The target was a bacterial protein of the NAD-dependent epimerase/dehydratase family, possibly a single domain of it.

Target sequence: MRVFLTGSTGFIGGSLATELLRSGHEVVGLTRSPAAVKPLAELGVEPVVGSLDDPVLLAREAARADAVINAADSDHHGAVVALSEALAGSGKPLLHTSVQHRGG

Starting antibody Fv: VH: QVQLQQPGAELVKPGASVKLSCKASGYTFTKHNMNWVKQRPGQGLEWIGNVIPRFDEINYNEKFKNKATLTVDTSSSTAYMQLSSLTSDDSAFYYCVRMYNTNLDYWGQGTLVTVSA VL: EIVMTQAAPSVPVTPGESVSISCRSSKSLKDFFGFTQLNWFLQRPGQSPQLLIYRLSNRYSGVPDRFSGSGSETAFTLRTSRVEAEDVGVYYCMQNVQSPYTFGSGTKLELK

Here is the predicted structure of the unmutated complex.
Amino acid sequence: MRVFLTGSTGFIGGSLATELLRSGHEVVGLTRSPAAVKPLAELGVEPVVGSLDDPVLLAREAARADAVINAADSDHHGAVVALSEALAGSGKPLLHTSVQHRGG
Amino acid sequence: QVQLQQPGAELVKPGASVKLSCKASGYTFTKHNMNWVKQRPGQGLEWIGNVIPRFDEINYNEKFKNKATLTVDTSSSTAYMQLSSLTSDDSAFYYCVRMYNTNLDYWGQGTLVTVSA
Amino acid sequence: EIVMTQAAPSVPVTPGESVSISCRSSKSLKDFFGFTQLNWFLQRPGQSPQLLIYRLSNRYSGVPDRFSGSGSETAFTLRTSRVEAEDVGVYYCMQNVQSPYTFGSGTKLELK
Repeated sequence: MRVFLTGSTGFIGGSLATELLRSGHEVVGLTRSPAAVKPLAELGVEPVVGSLDDPVLLAREAARADAVINAADSDHHGAVVALSEALAGSGKPLLHTSVQHRGG
Repeated sequence: QVQLQQPGAELVKPGASVKLSCKASGYTFTKHNMNWVKQRPGQGLEWIGNVIPRFDEINYNEKFKNKATLTVDTSSSTAYMQLSSLTSDDSAFYYCVRMYNTNLDYWGQGTLVTVSA
Repeated sequence: EIVMTQAAPSVPVTPGESVSISCRSSKSLKDFFGFTQLNWFLQRPGQSPQLLIYRLSNRYSGVPDRFSGSGSETAFTLRTSRVEAEDVGVYYCMQNVQSPYTFGSGTKLELK
């Protein structure tokens, strides 16, 4: 499956990307940093440089995916809305994870 | 385009070992998992295990962990399975199978292993 | 380990008939995303298995549209309309939701 993953360079997002790749999925990873492009590509993730503040990019990548995981800031209202609206009525899963308490 | 080349047959003696090869072409070998499946003549299919080349990982069905040893040579795009301490129960077709997007989508033609005294 | 059960070892058919092949799992095959990881394979005589259906109802590339898959979380059906001679062989269901991956025992589709 093609999975669009936000927070792909975070602790939770990176662990999810690895598990998804191990299972044979294609992973498209959002990163704000162009410097993450090469490390993500070397891991096997297709990098997309962009921000949670870009609802057009989020909607486009969600539409191209079979599933979406938001492993970034789940309190980002604009991103949650953009992803939810892009997937509305499609039957595609949208999963949100908590990243605020990883240290526990 | 995608090809998984396996030798057609191996005739081996009880107690010996055999190393089966699966040469892949037509795709990027390290991007996809390689699985191995056993089929005894006239019988069903059993998953033996897989290799995940990207992470240098090998996973076994518990039933086969003391029978099969899976390896890869990424420089030649070849997967290997060694079967040890062969008995008549090991006489079977053995397939290598590519996983693409979670699907076992391309199967080699299989190697018929015959264990005979 | 998830047990896959195909109760019918064979189904005799006449060309042009519609047929259904059943499969059951001992556990739900729903994955992390809520997709059902149930697959169907055809093994024609003298050939290796080929993928027909993945994730319950999706036809693999090149598979004729007379094949369709359906089911619940634990009870599954492969249907083919207007059976052709090339459809003869053994049909296997398989789960890949958890390791070890497991297959049903197969259902042979054979001409009357």

With each chain numbered sequentially, the target site comprised a helix end and loop from Thr18 to His25, the following Glu26, a second helix end around Leu43, and a hydrophobic patch of Met1, Val3, Leu20, Ala67, Ile69, Pro93 and Leu95. The heavy chain faced the helix ends and loop, while the light chain covered the patch. All structures and effects on binding were computed predictions, presumably reasonable but not measured.

## Round 1

In heavy-chain Asn33→His/Asn101→Arg, the first asparagine had hydrogen-bonded to the backbone of target Arg22, and the second had touched target Glu26. The pair was predicted to improve binding greatly and became the parent sequence for further mutation.

His33 hydrogen-bonded to the target backbone at Leu21 and Arg22 and lay against Arg22 through Gly24. Arg101 formed a backbone hydrogen bond with target Met1 and a salt bridge with Glu26, despite the nearby positive charge of target Arg2. Either mutation could have driven the gain.

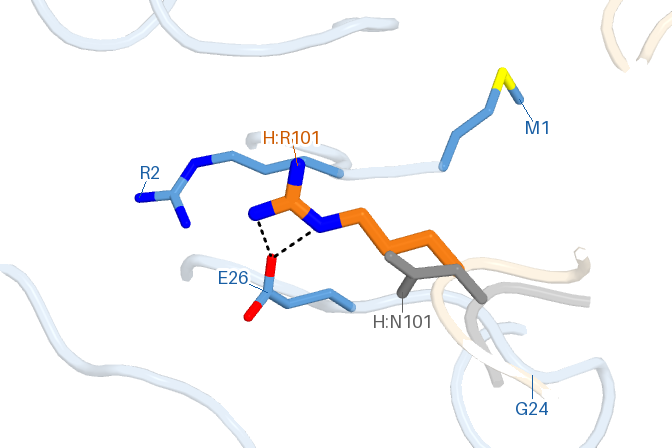
Heavy-chain Asn101→Arg, old side chain gray and new orange, with target Met1, Arg2, Gly24 and Glu26 in blue. In every panel, a dashed line is a polar contact in that particular model; the text goes by what most predictions agree on, which may be fewer bonds.

## Round 2

Heavy-chain His33→Asn/Ile52→Tyr replaced two residues touching target Arg22. The predicted effect was negative. The pose shifted, neither new residue kept a steady contact, and heavy-chain Phe55 left the target helix. Since Asn33 had reached the target in the starting design, the bulky tyrosine may have caused the displacement.

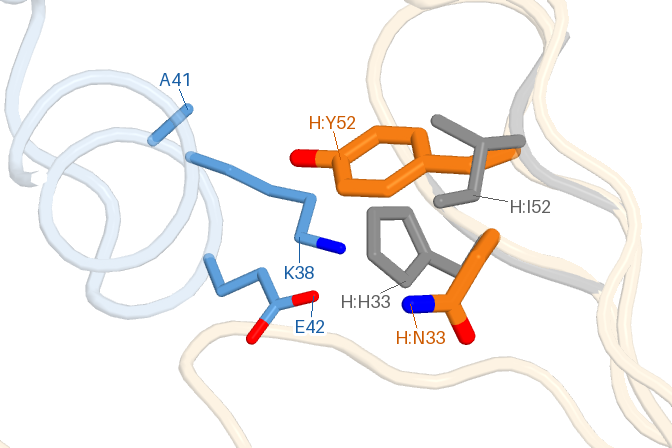
Heavy-chain His33→Asn/Ile52→Tyr, with the old binder overlaid on the new pose, and target Lys38, Ala41 and Glu42.

## Round 3

Heavy-chain Phe55→Leu/light-chain Phe33→Leu removed two rings, the first resting on target Thr18, Leu21 and Arg22, the second spanning the hydrophobic patch. This was expected to hurt. Leu55 kept the helix contacts, but Leu33 reached only target Ile69 and Leu95, suggesting that leucine was too small to cover the patch.

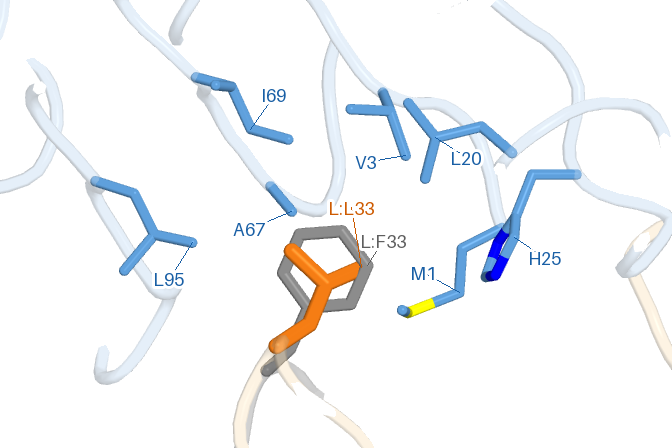
Light-chain Phe33→Leu with target Met1, Leu20, Ile69 and Leu95.

## Round 4

Heavy-chain Ile52→Leu/Thr102→Ser altered residues touching target Arg22 and the Gly24–His25 loop, respectively. These mutations were predicted to destabilize the complex severely.

Leu52 still met target Arg22, and Ser102 added hydrogen bonds to target Met1 and His25, but heavy-chain His33 lost much of its hold on the helix end. Even conservative substitutions could apparently unsettle a neighbor.

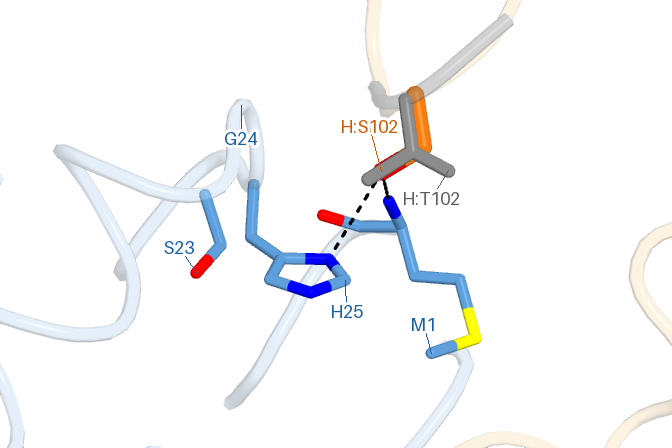
Heavy-chain Thr102→Ser with target Met1, Ser23, Gly24 and His25.

## Round 5

Heavy-chain Ile52→Gly/light-chain Phe35→Met changed one residue against target Arg22 and another against target Met1 and Pro93. The predicted effect was strongly negative. No reliable pose emerged, so contacts could not explain it, although glycine would both remove packing surface and loosen its loop.

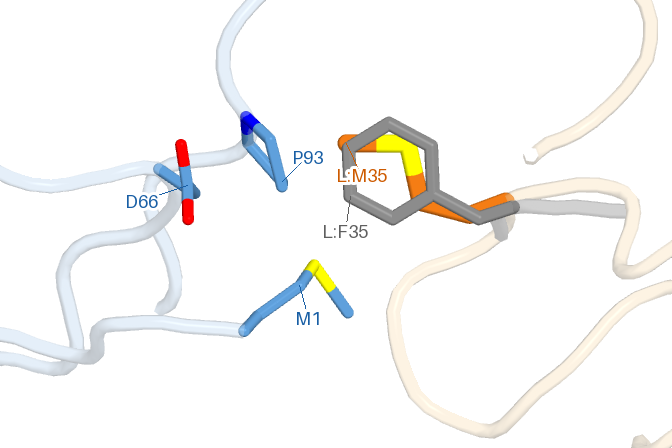
Light-chain Phe35→Met with target Met1, Asp66 and Pro93.

## Round 6

Heavy-chain Arg101→Asn/Thr102→Gly shortened the side chains that paired with target Glu26 and leaned on Gly24 and His25. This was predicted to impair binding greatly. Both backbone hydrogen bonds survived, but the salt bridge and loop packing disappeared, suggesting that backbone pairing needed side-chain support.

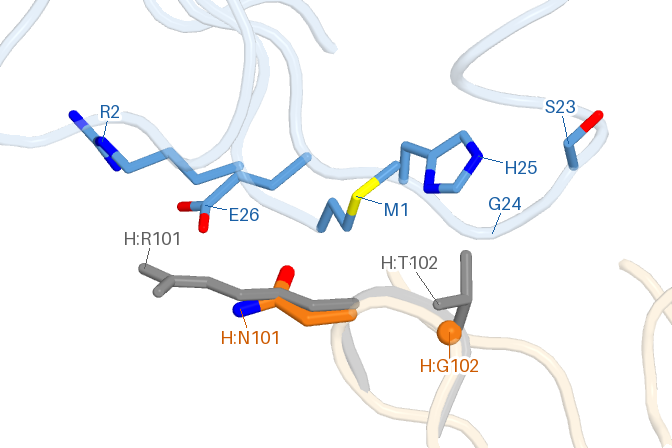
Heavy-chain Arg101→Asn/Thr102→Gly with target Met1, Gly24, His25 and Glu26.

## Round 7

In heavy-chain Thr102→Lys/light-chain Thr36→Ile, the first threonine had touched target Gly24 and His25, while the second had no persistent contact. The pair was predicted to stabilize the complex and entered the parent sequence.

Lys102 retained the backbone bond to target Gly24 and added a hydrogen bond to the Ser23 backbone. Lysine plausibly suited the exposed carbonyls at a helix end. Ile36 stayed off the target but might have contributed indirectly.

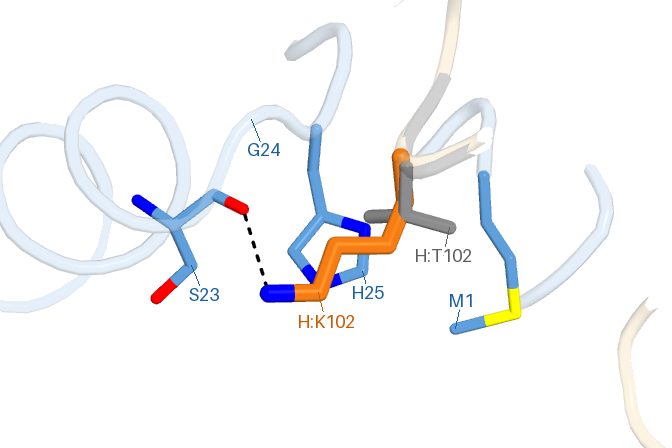
Heavy-chain Thr102→Lys with target Met1, Ser23, Gly24 and His25.

## Round 8

Heavy-chain Arg54→Val/light-chain Phe33→Met replaced the arginine beside target Leu43 and Gly44 and the ring covering the patch. Predicted binding was essentially unchanged, and the parent sequence was kept.

Val54 touched target Leu43, and Met33 touched target Met1, Leu20 and His25. Light-chain Phe32 extended onto target Leu20 and Ile69, perhaps compensating for the missing ring.

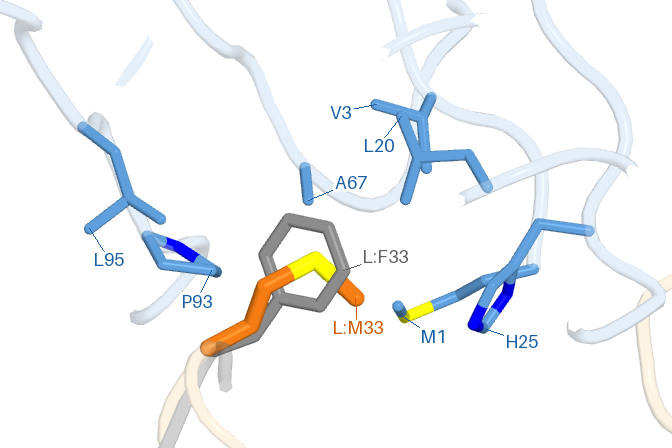
Light-chain Phe33→Met with target Met1, Leu20, His25 and Leu95.

## Round 9

Heavy-chain Met99→Gln/Arg101→Asn changed a methionine grazing target Ser23 and Gly24 and the arginine paired with target Glu26. It was expected to hurt considerably. Gln99 made no lasting contact, while Asn101 hydrogen-bonded to Glu26. That neutral bond was probably a poor substitute for a salt bridge, though losing methionine may also have mattered.

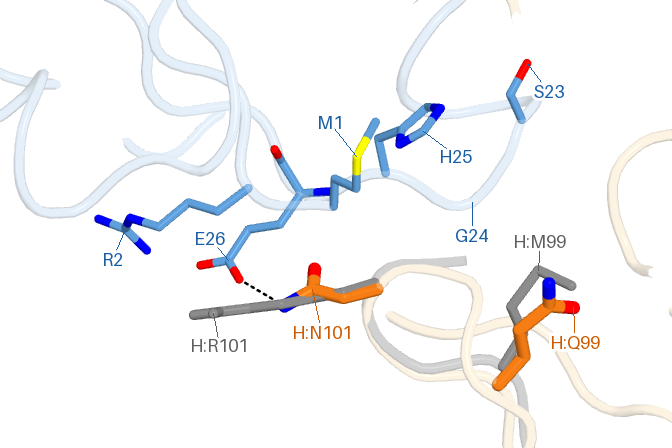
Heavy-chain Met99→Gln/Arg101→Asn with target Met1, Ser23, Gly24 and Glu26.

## Round 10

Heavy-chain Arg54→Tyr/light-chain Phe33→Tyr revisited the residues facing target Leu43 and the patch. A large impairment of binding was predicted. Tyr54 preserved the arginine's packing, whereas Tyr33 lost target Val3, Ala67 and Pro93. Its hydroxyl may have been costly to bury among nonpolar side chains, although neither mutation was tested alone.

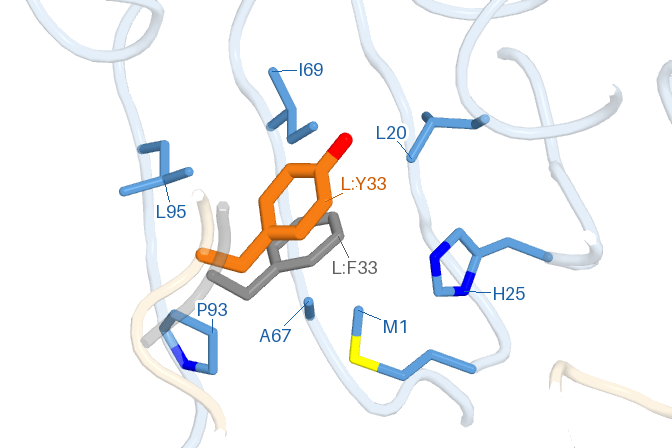
Light-chain Phe33→Tyr with target Met1, Leu20, Ala67, Ile69 and Leu95.

## Round 11

Heavy-chain Lys102→Ser/light-chain Tyr101→Leu exchanged a lysine bonded to target Ser23 and a tyrosine that merely brushed it. The change was predicted to destabilize the complex. Ser102 bonded to the target backbone at Met1 and Gly24 but gave up Ser23 and His25, and Leu101 had no steady contact. Serine probably lacked the reach to replace lysine.

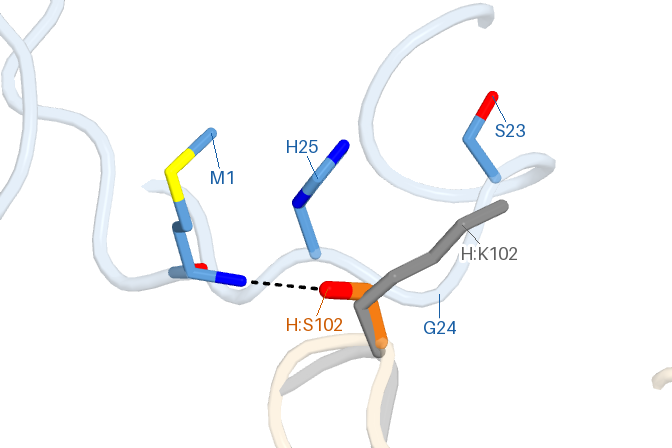
Heavy-chain Lys102→Ser with target Met1, Ser23, Gly24 and His25.

## Round 12

Heavy-chain Arg101→Lys/light-chain Phe35→Met altered the partner of target Glu26 and the ring on target Met1 and Pro93. The predicted effect was about neutral, leaving the parent sequence in place. Lys101 maintained the salt bridge and Met35 the packing, so conserving charge and hydrophobicity apparently sufficed.

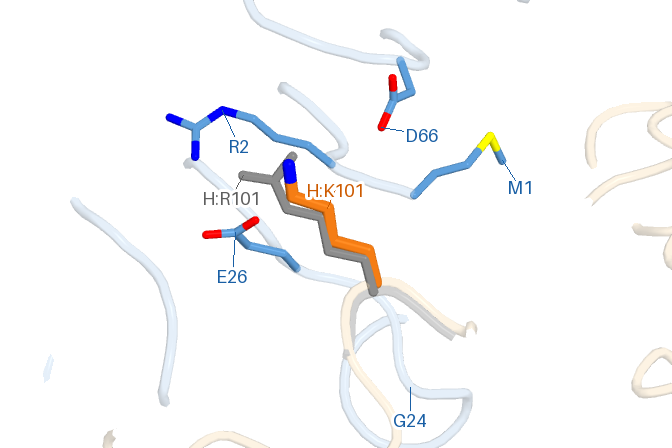
Heavy-chain Arg101→Lys with target Met1, Arg2 and Glu26.

## Round 13

In heavy-chain Asn103→Asp/light-chain Phe35→Leu, the asparagine had no regular target contact, and the phenylalanine lay on target Met1 and Pro93. The pair was expected to help and was carried forward. Asp103 remained off the target and Leu35 kept the same partners, so the contacts did not explain the gain.

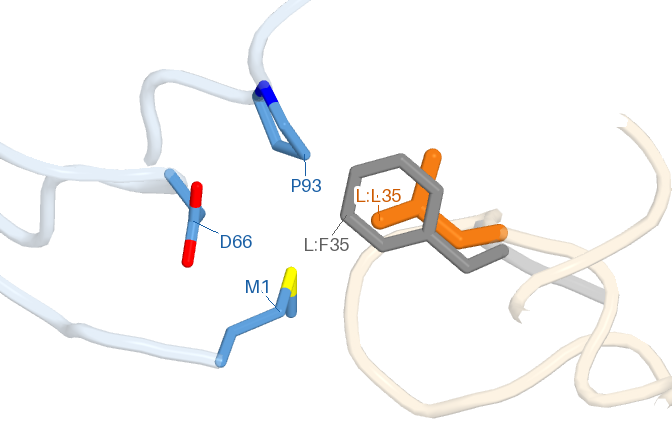
Light-chain Phe35→Leu with target Met1, Asp66 and Pro93.

## Round 14

Heavy-chain His33→Trp/Arg101→Asn replaced the residues holding the target's helix end and Glu26. It was predicted to destabilize the complex greatly.

Trp33 engaged only target Arg22, which heavy-chain Ile52 no longer touched, and Asn101 met Glu26 without a salt bridge. Crowding and lost charge likely outweighed gains elsewhere, including a salt bridge between light-chain Arg55 and target Asp66.

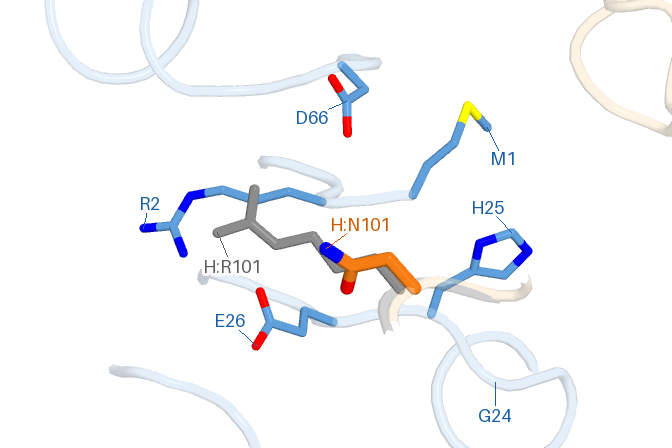
Heavy-chain Arg101→Asn with target Met1, Arg2, Glu26 and Asp66.

## Round 15

Heavy-chain Arg101→Lys/light-chain Leu35→Asn changed the arginine at target Glu26 and the leucine on target Met1 and Pro93. This was predicted to impair binding. Asn35 only skimmed those two residues, and Lys101 this time formed no salt bridge. Because lysine had been tolerated in round 12, the polar asparagine at the hydrophobic patch was the likelier cause.

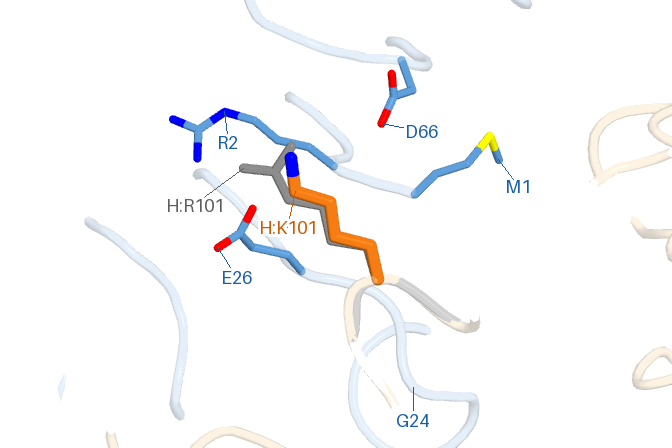
Heavy-chain Arg101→Lys with target Met1, Arg2, Gly24 and Glu26.

## The resulting design

The best design came from round 13 and was predicted to bind far better than the start, with a confidently modelled interface. It carried heavy-chain Asn33→His/Asn101→Arg/Thr102→Lys/Asn103→Asp and light-chain Phe35→Leu/Thr36→Ile.

Final sequence: VH: QVQLQQPGAELVKPGASVKLSCKASGYTFTKHHMNWVKQRPGQGLEWIGNVIPRFDEINYNEKFKNKATLTVDTSSSTAYMQLSSLTSDDSAFYYCVRMYRKDLDYWGQGTLVTVSA VL: EIVMTQAAPSVPVTPGESVSISCRSSKSLKDFFGLIQLNWFLQRPGQSPQLLIYRLSNRYSGVPDRFSGSGSETAFTLRTSRVEAEDVGVYYCMQNVQSPYTFGSGTKLELK

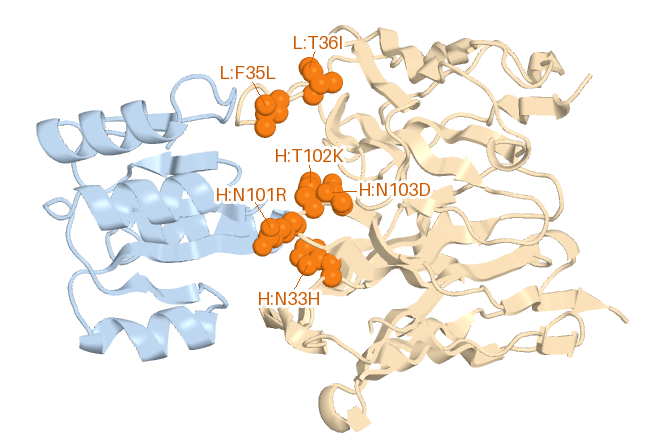
The final complex, target pale blue and binder pale orange, with side chains changed from the start as orange spheres.

In the heavy chain, the predictions favored a long, positive side chain at 101 to pair with target Glu26, together with His33 and Lys102 to hydrogen-bond to the backbone at the helix end. The best design also kept heavy-chain Ile52, Phe55 and Glu57 around target Arg22. In the light chain, they favored nonpolar cover for the patch: phenylalanine, or perhaps methionine, at 33 and leucine at 35, where phenylalanine and methionine also served.

Because mutations came in pairs, individual assignments remained inferences. With that caution, the predictions argued against asparagine at heavy-chain 101, serine or glycine at 102, tryptophan at 33 and replacement of Ile52. In the light chain, they disfavored leucine or tyrosine at 33 and asparagine at 35.